Biochemist: Which surface of the phosphocarrier protein NPr, from Alphaproteobacteria, does this 87-residue minibinder cover?

The target is: MQDTYSERFEIINEKGLHARAAAKLVETVERYDATAEIFKDGLQACGNSIMGLLMLAASRGTFIDVNTNGNQAKDLSEAIGVLIAARFGEDF

The starting binder is: SRIKRIVEREFREVQALYLQAAAQYLSDEVKRLGRRLQEAKALFKGVDWANADSPEQQDKIDNVFVSFLPVHAGLVASLQRLARANQ

Structure prediction before any mutation:
């Protein structure tokens, strides 16, 4: 039985989950033996799809719900939280 | 960089969708989407990836996705219409 984690994150960088931020999120997801599903306002995206993530339109001040599943589900959820808190590596 | 490689993978995925749609029925819409895909690839090639963090290059990267996203959506829609027509 693989682990499943669910956590909610606020988008805090100025540009939100735009192309470069989405690419960094995909890169993070692919480092772990786990998968991620991201939800916003009834929309759903796979954590390995830049296009899916962009369709969420997750702007600064909005929230995403992240479900992770797999052997490293907790580690991936924590890494996603760290990435978001670091503004996807952006200064703003 | 890894971001450049991830974007290249997305282009390969959309190219595969184009080939799939074209193989089923190369409509005028699919031809137009193919031309737009080539335009988006040209924008991608115009990015100075060594300076991708600069504001100028960040704007160019954003323009790549603005050009690319409608092509992806259009090809998915074309394939969905073709799937219904074959039912």
């Amino acid at each position: 039985m693989q682990d499943t984690y669910s956590e909610r994150f606020e988008i805090i960088n100025e540009k939100g989950l735009h192309a470069r931020a989405a690419a960094k999120l995909v890169e993070t997801v692919e480092r772990y033996d786990a998968t991620a599903e991201i939800f916003k306002d009834g929309l759903q995206a796979c954590g390995n799809s830049i296009m899916g993530l962009l369709m969420l339109a997750a702007s600064r001040g909005t929230f995403i719900d992240v479900n992770t599943n797999g052997n490293q589900a907790k580690d991936l959820s924590e890494a996603i939280g760290v990435l978001i808190a670091a503004r996807f590596g952006e200064d703003f | 960089s890894r971001i450049k490689r991830i974007v290249e993978r997305e282009f390969r995925e959309v190219q595969a969708l184009y080939l799939q749609a074209a193989a089923q029925y190369l409509s005028d819409e699919v031809k137009r989407l193919g031309r737009r895909l080539q335009e988006a690839k040209a924008l991608f090639k115009g990015v100075d990836w060594a300076n991708a963090d600069s504001p100028e290059q960040q704007d160019k990267i954003d323009n790549v996705f603005v050009s690319f996203l409608p092509v992806h959506a259009g090809l998915v829609a074309s394939l969905q219409r073709l799937a219904r027509a074959n039912q």

Structural biologist: A mostly helical face, where the target's nonpolar Ala19, Val26, Ile50 and Met51 lie alongside its charged Arg20, Glu27 and Glu30. The binder meets it with helices 1 and 3. Every structure and outcome here reflects a computed view of the interface rather than a laboratory measurement.

Biochemist: How does the first trial, L69F in binder helix 3, fare?

Structural biologist: It scores level with the starting design, which remains the incumbent, our best so far. Leucine rests against the target's Met51. The variant cannot be placed reliably, so what the ring touches is unclear.

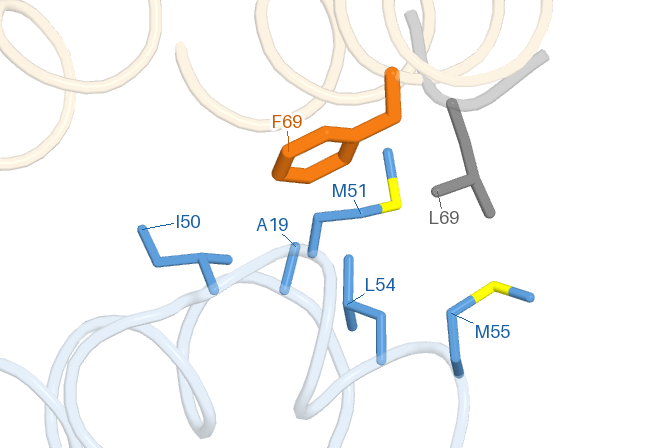
L69F near target Ile50, Met51, Leu54 and Met55, with the old side chain gray, the new one orange and target residues blue. Here and below, any dashes link polar atoms that lie close in one sampled model; the description keeps to bonds found in a majority of the models.

Biochemist: What about Q58L, in the same helix?

Structural biologist: The predicted effect is negative. Gln58 lies against the target's Arg20 and hydrogen bonds to it through both side chain and backbone. Leucine's side chain cannot hydrogen bond, a plausible cause, though the variant's placement is uncertain.

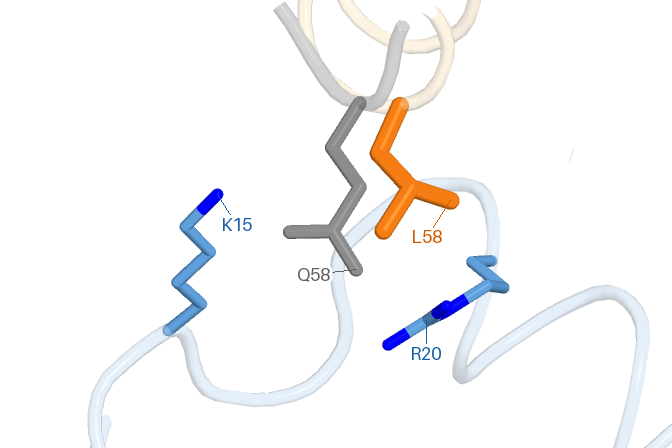
Q58L beside target Lys15 and Arg20.

Biochemist: And R2Y, in helix 1?

Structural biologist: The score is essentially unchanged. Arg2 touches the target's Glu27 but sits near its positive Arg31. Tyrosine removes that like-charge pairing, yet yields neither a benefit nor a dependable model of the complex.

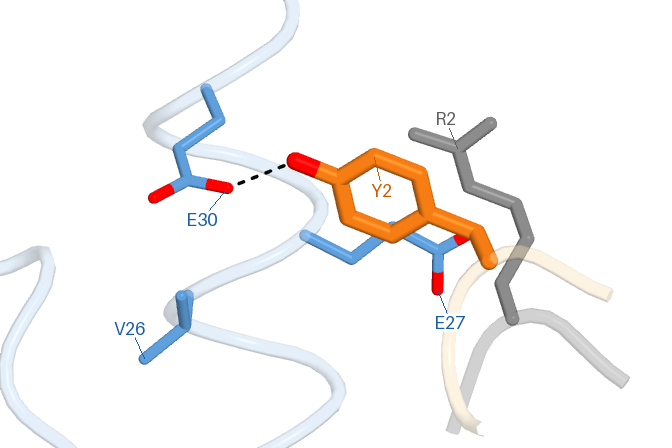
R2Y with target Val26, Glu27 and Glu30.

Biochemist: What does F68M do in helix 3?

Structural biologist: It ties with the incumbent and is not kept. Phe68 has no consistent partner, whereas methionine reaches the target's Met51. Meanwhile, binder Ile3 loses touch with target Lys24.

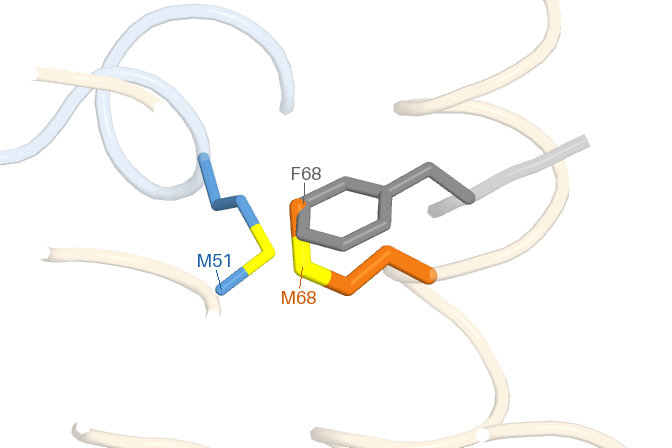
F68M next to target Met51.

Biochemist: How about L69W?

Structural biologist: That is inferior by the score. Tryptophan may be too bulky for the spot where leucine meets the target's Met51, but without a trustworthy structure that is only an inference.

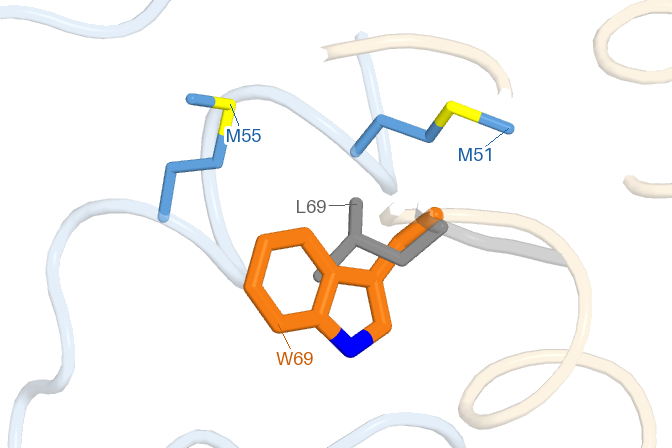
L69W with target Met51 and Met55.

Biochemist: And I61G, also in helix 3?

Structural biologist: The predicted effect is neutral, so isoleucine stays. Neither residue makes lasting contact with the target, which may explain the tolerance, although binder Ile3 again parts from target Lys24.

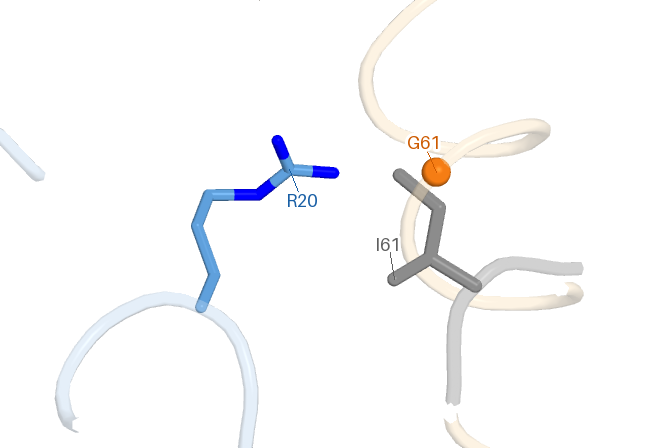
I61G shown with target Arg20.

Biochemist: What happens with H72Y, further along that helix?

Structural biologist: It is expected to enhance affinity and becomes the incumbent. Histidine touches the target's Met51, while tyrosine spans Met51 and Met55. Binder Ala73 also meets Met55, though Ile3 leaves target Lys24. Flexible methionines fit well against aromatic rings, so wider coverage of this patch probably helps.

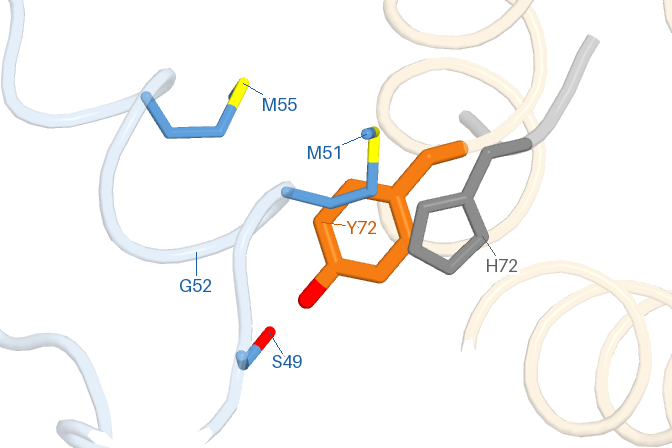
H72Y among target Ser49, Met51, Gly52 and Met55.

Biochemist: With Tyr72 in the binder, what does L69F do?

Structural biologist: It scores above the incumbent and is carried forward. In this background leucine already reaches the target's Met51, Leu54 and Met55. Phenylalanine keeps those partners, perhaps filling the space more fully, while binder Phe65 loses contact with Leu54. The same substitution is neutral in the starting design, so its value appears to depend on its neighbor at position 72.

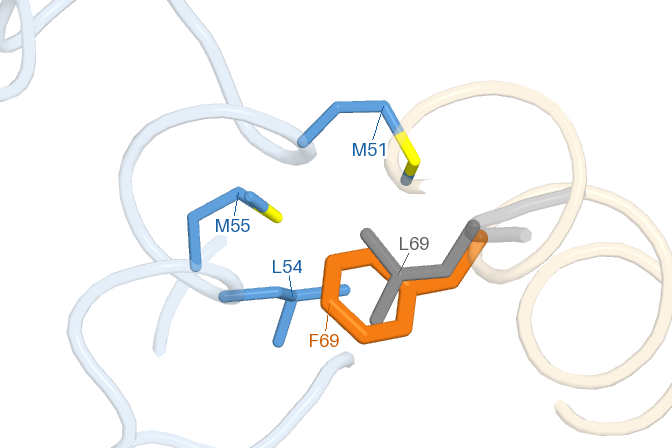
L69F with target Met51, Leu54 and Met55.

Biochemist: And Y72W?

Structural biologist: This one scores below the incumbent. Tryptophan touches the target's Met51 and Met55 just as tyrosine does, but binder Glu10 loses its hydrogen bond to the Met51 backbone. The larger ring may shift the fit without reaching anything new.

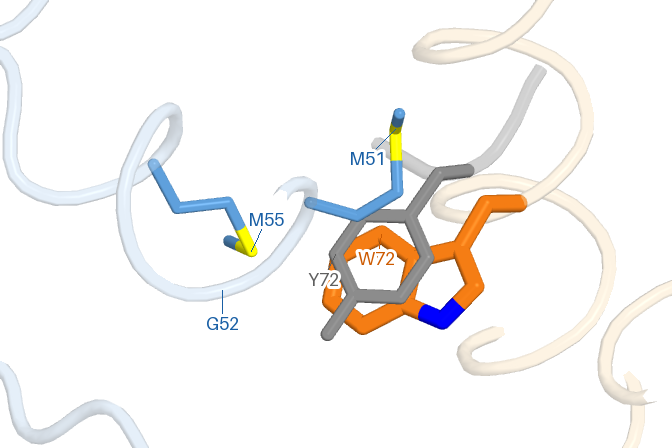
Y72W beside target Met51, Gly52 and Met55.

Biochemist: What comes of D62Q, in helix 3?

Structural biologist: It is expected to reduce affinity sharply. Asp62 forms a salt bridge with the target's Arg20. Glutamine is longer and uncharged, so it cannot reproduce that pairing, and no convincing bound arrangement emerges.

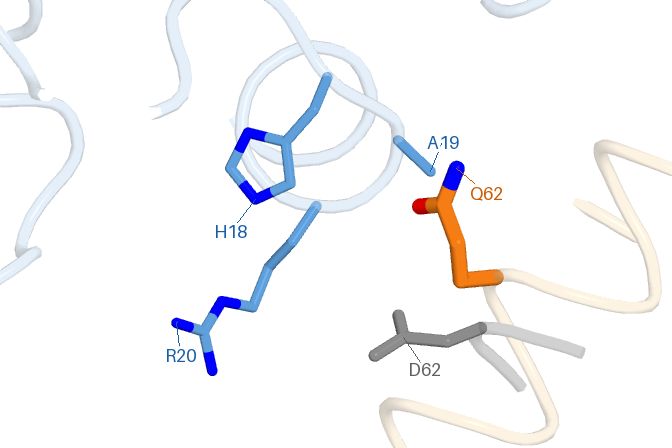
D62Q with target His18, Ala19 and Arg20.

Biochemist: How does R9E, in helix 1, compare?

Structural biologist: It is far inferior by the score. Arg9 makes a salt bridge with the target's Glu30 and a hydrogen bond to its Asn48 backbone. Glutamate gives up both and puts negative charge beside Glu30, so attraction likely turns into repulsion. Binder Glu10's bond to the target's Met51 backbone also disappears.

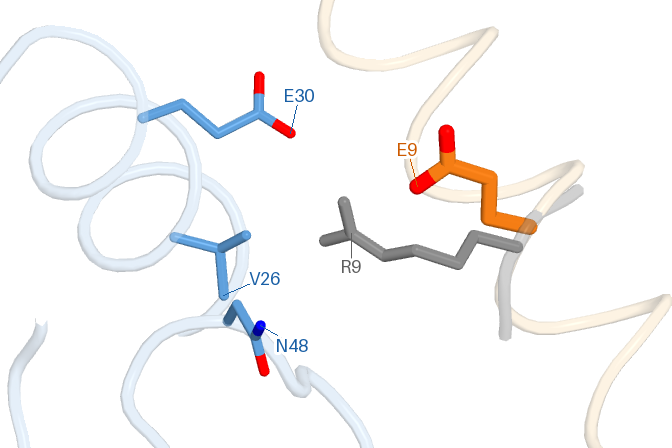
R9E near target Val26, Glu30 and Asn48.

Biochemist: And I6V, a turn away?

Structural biologist: Its predicted effect is negative. Ile6 nestles against the target's Val26, Glu27 and Ile50. Valine, a carbon smaller, no longer reaches Glu27, suggesting that length matters here as well as hydrophobicity.

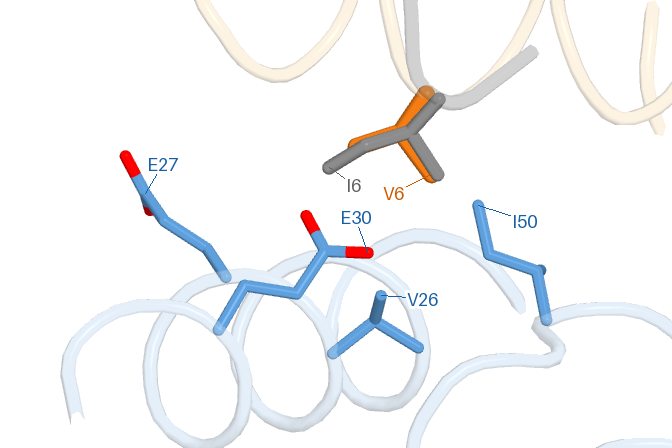
I6V among target Val26, Glu27, Glu30 and Ile50.

Biochemist: What about D62N?

Structural biologist: It scores below the incumbent. Asparagine only grazes the target's His18 and Ala19, and target Arg20 loses both the salt bridge and a hydrogen bond from binder Gln58. Because asparagine is about the size of aspartate, and glutamine also falls short, the missing charge is the likeliest explanation.

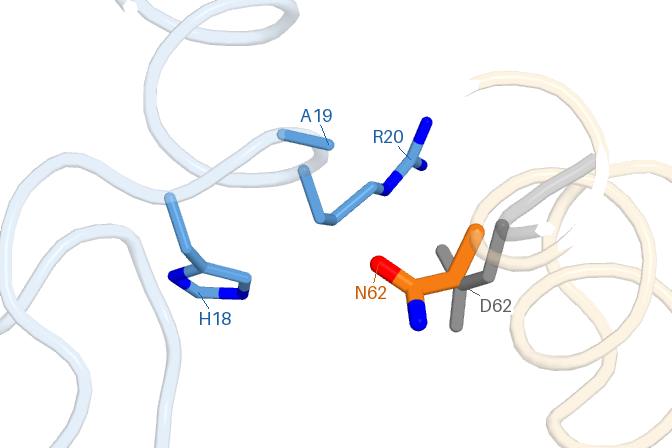
D62N beside target His18, Ala19 and Arg20.

Biochemist: Where does A73L, in helix 3, land?

Structural biologist: It is expected to reduce affinity. Leucine, like alanine, contacts the target's Met55, but binder Glu10 loses its contact with target Ser49 and its bond to the Met51 backbone. Extra bulk here may nudge the binder out of position.

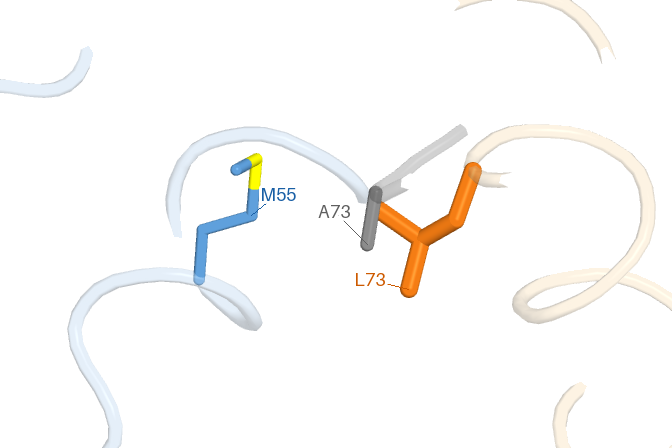
A73L next to target Met55.

Biochemist: And F65I, in the same helix?

Structural biologist: That is far superior by the score, and becomes the incumbent. Phenylalanine lies against the target's Ala19, Ile50 and Met51. Isoleucine keeps only Ala19 and Ile50, while binder Ile3 picks up target Glu27. A smaller nonpolar side chain may let the helices settle better, but the contacts alone do not explain so large a gain.

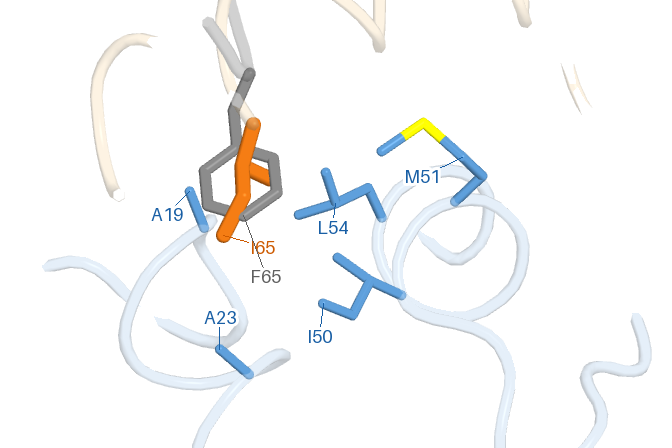
F65I among target Ala19, Ala23, Ile50, Met51 and Leu54.

Biochemist: What does I65E do from there?

Structural biologist: The predicted effect is strongly negative. Glutamate still touches the target's Ile50 but loses Ala19. Taking a charged group out of water and setting it against nonpolar residues is probably costly.

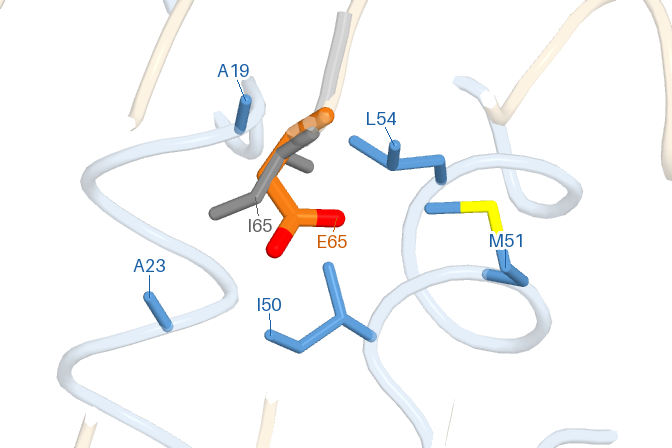
I65E with target Ala19, Ala23, Ile50, Met51 and Leu54.

Biochemist: How about F69V?

Structural biologist: It scores far below the incumbent. Valine retains the target's Met51 but falls short of Leu54 and Met55, apparently leaving the patch underfilled. Elsewhere, binder Ile3 loses target Glu27, and binder Arg2 comes near the like-charged Arg31 of the target.

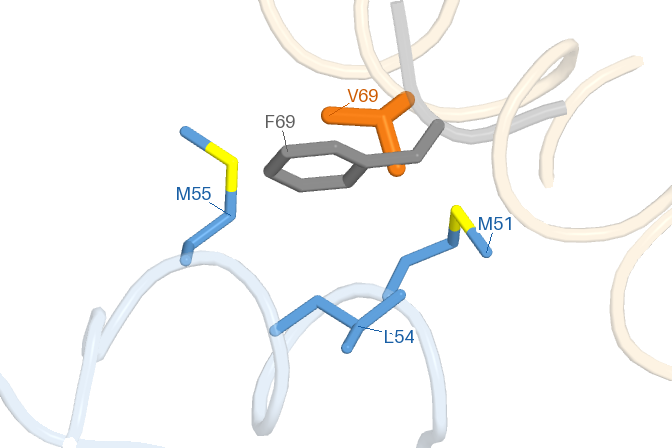
F69V beside target Met51, Leu54 and Met55.

Biochemist: And E10G, in helix 1?

Structural biologist: The score hardly moves, and the incumbent stands. Glu10 lies against the target's Ser49 and Ile50 and hydrogen bonds to the backbone of Ile50 and Met51, which glycine merely brushes. Binder Arg2 replaces Ile3 against target Glu27, and binder Ile6 loses target Glu30. These contacts do not explain the tie, though hydrogen bonds sometimes only repay the cost of shedding water.

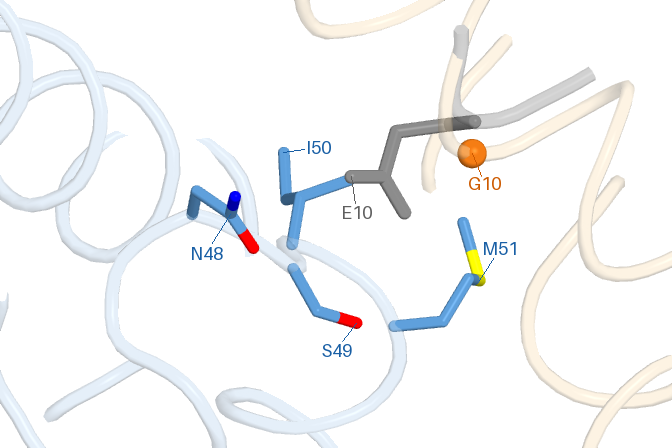
E10G near target Asn48, Ser49, Ile50 and Met51.

Biochemist: What is the outcome for Y72E?

Structural biologist: It is expected to reduce affinity greatly. The ring covering the target's Met51 and Met55 gives way to a charged group, presumably a poor partner for methionines. How this variant would sit on the target is unresolved.

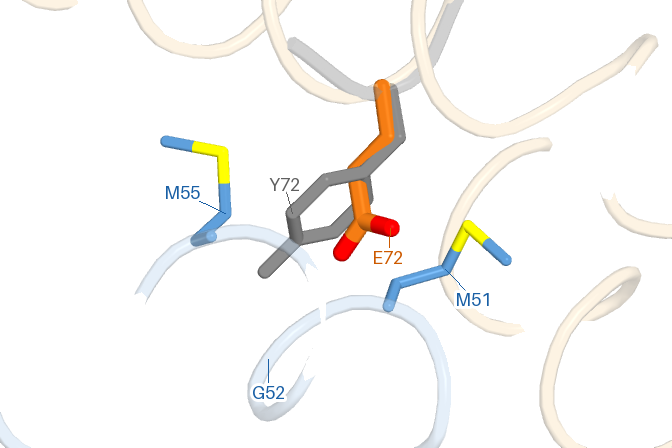
Y72E laid onto the earlier design's pose, with target Met51, Gly52 and Met55.

Biochemist: Which design ranks highest overall?

Structural biologist: The one carrying F65I, L69F and H72Y. It scores far above the start, and its interface is predicted with confidence.

Its sequence is: SRIKRIVEREFREVQALYLQAAAQYLSDEVKRLGRRLQEAKALFKGVDWANADSPEQQDKIDNVIVSFFPVYAGLVASLQRLARANQ

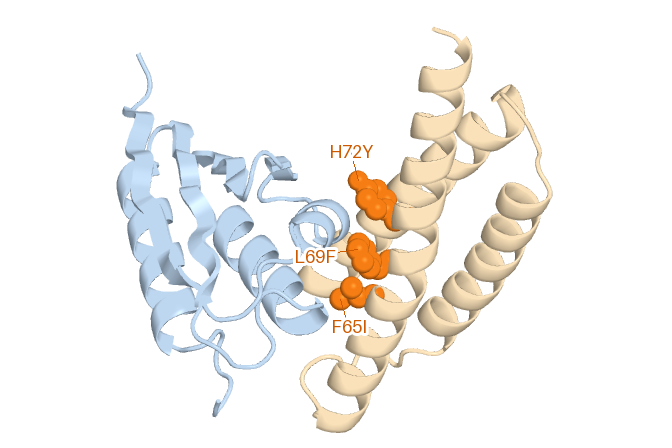
The whole final complex, with the target pale blue, the binder pale orange and side chains that differ from the start as orange spheres.

Biochemist: So what does this target want from a binder?

Structural biologist: The predictions favor a closely fitted, largely nonpolar face on helix 3. That means isoleucine at position 65 against the target's Ala19 and Ile50, phenylalanine at 69 over Met51, Leu54 and Met55, and tyrosine at 72 across the methionines. The advantage of Phe69 appears only with Tyr72 present. On helix 1, position 6 favors isoleucine's reach over valine's.

Around that core, they favor complementary charges, with binder Arg9 facing target Glu30 and binder Asp62 facing target Arg20. Glutamine is also preferred to leucine at binder position 58. Positions 2, 10, 61 and 68 tolerate the one substitution tried at each.

In the binder, the predictions argue against negative charge at 9, 65 or 72, a neutral amide at 62, and valine at 69. They also disfavor excess bulk, whether tryptophan at 69 or 72, leucine at 73 or phenylalanine at 65.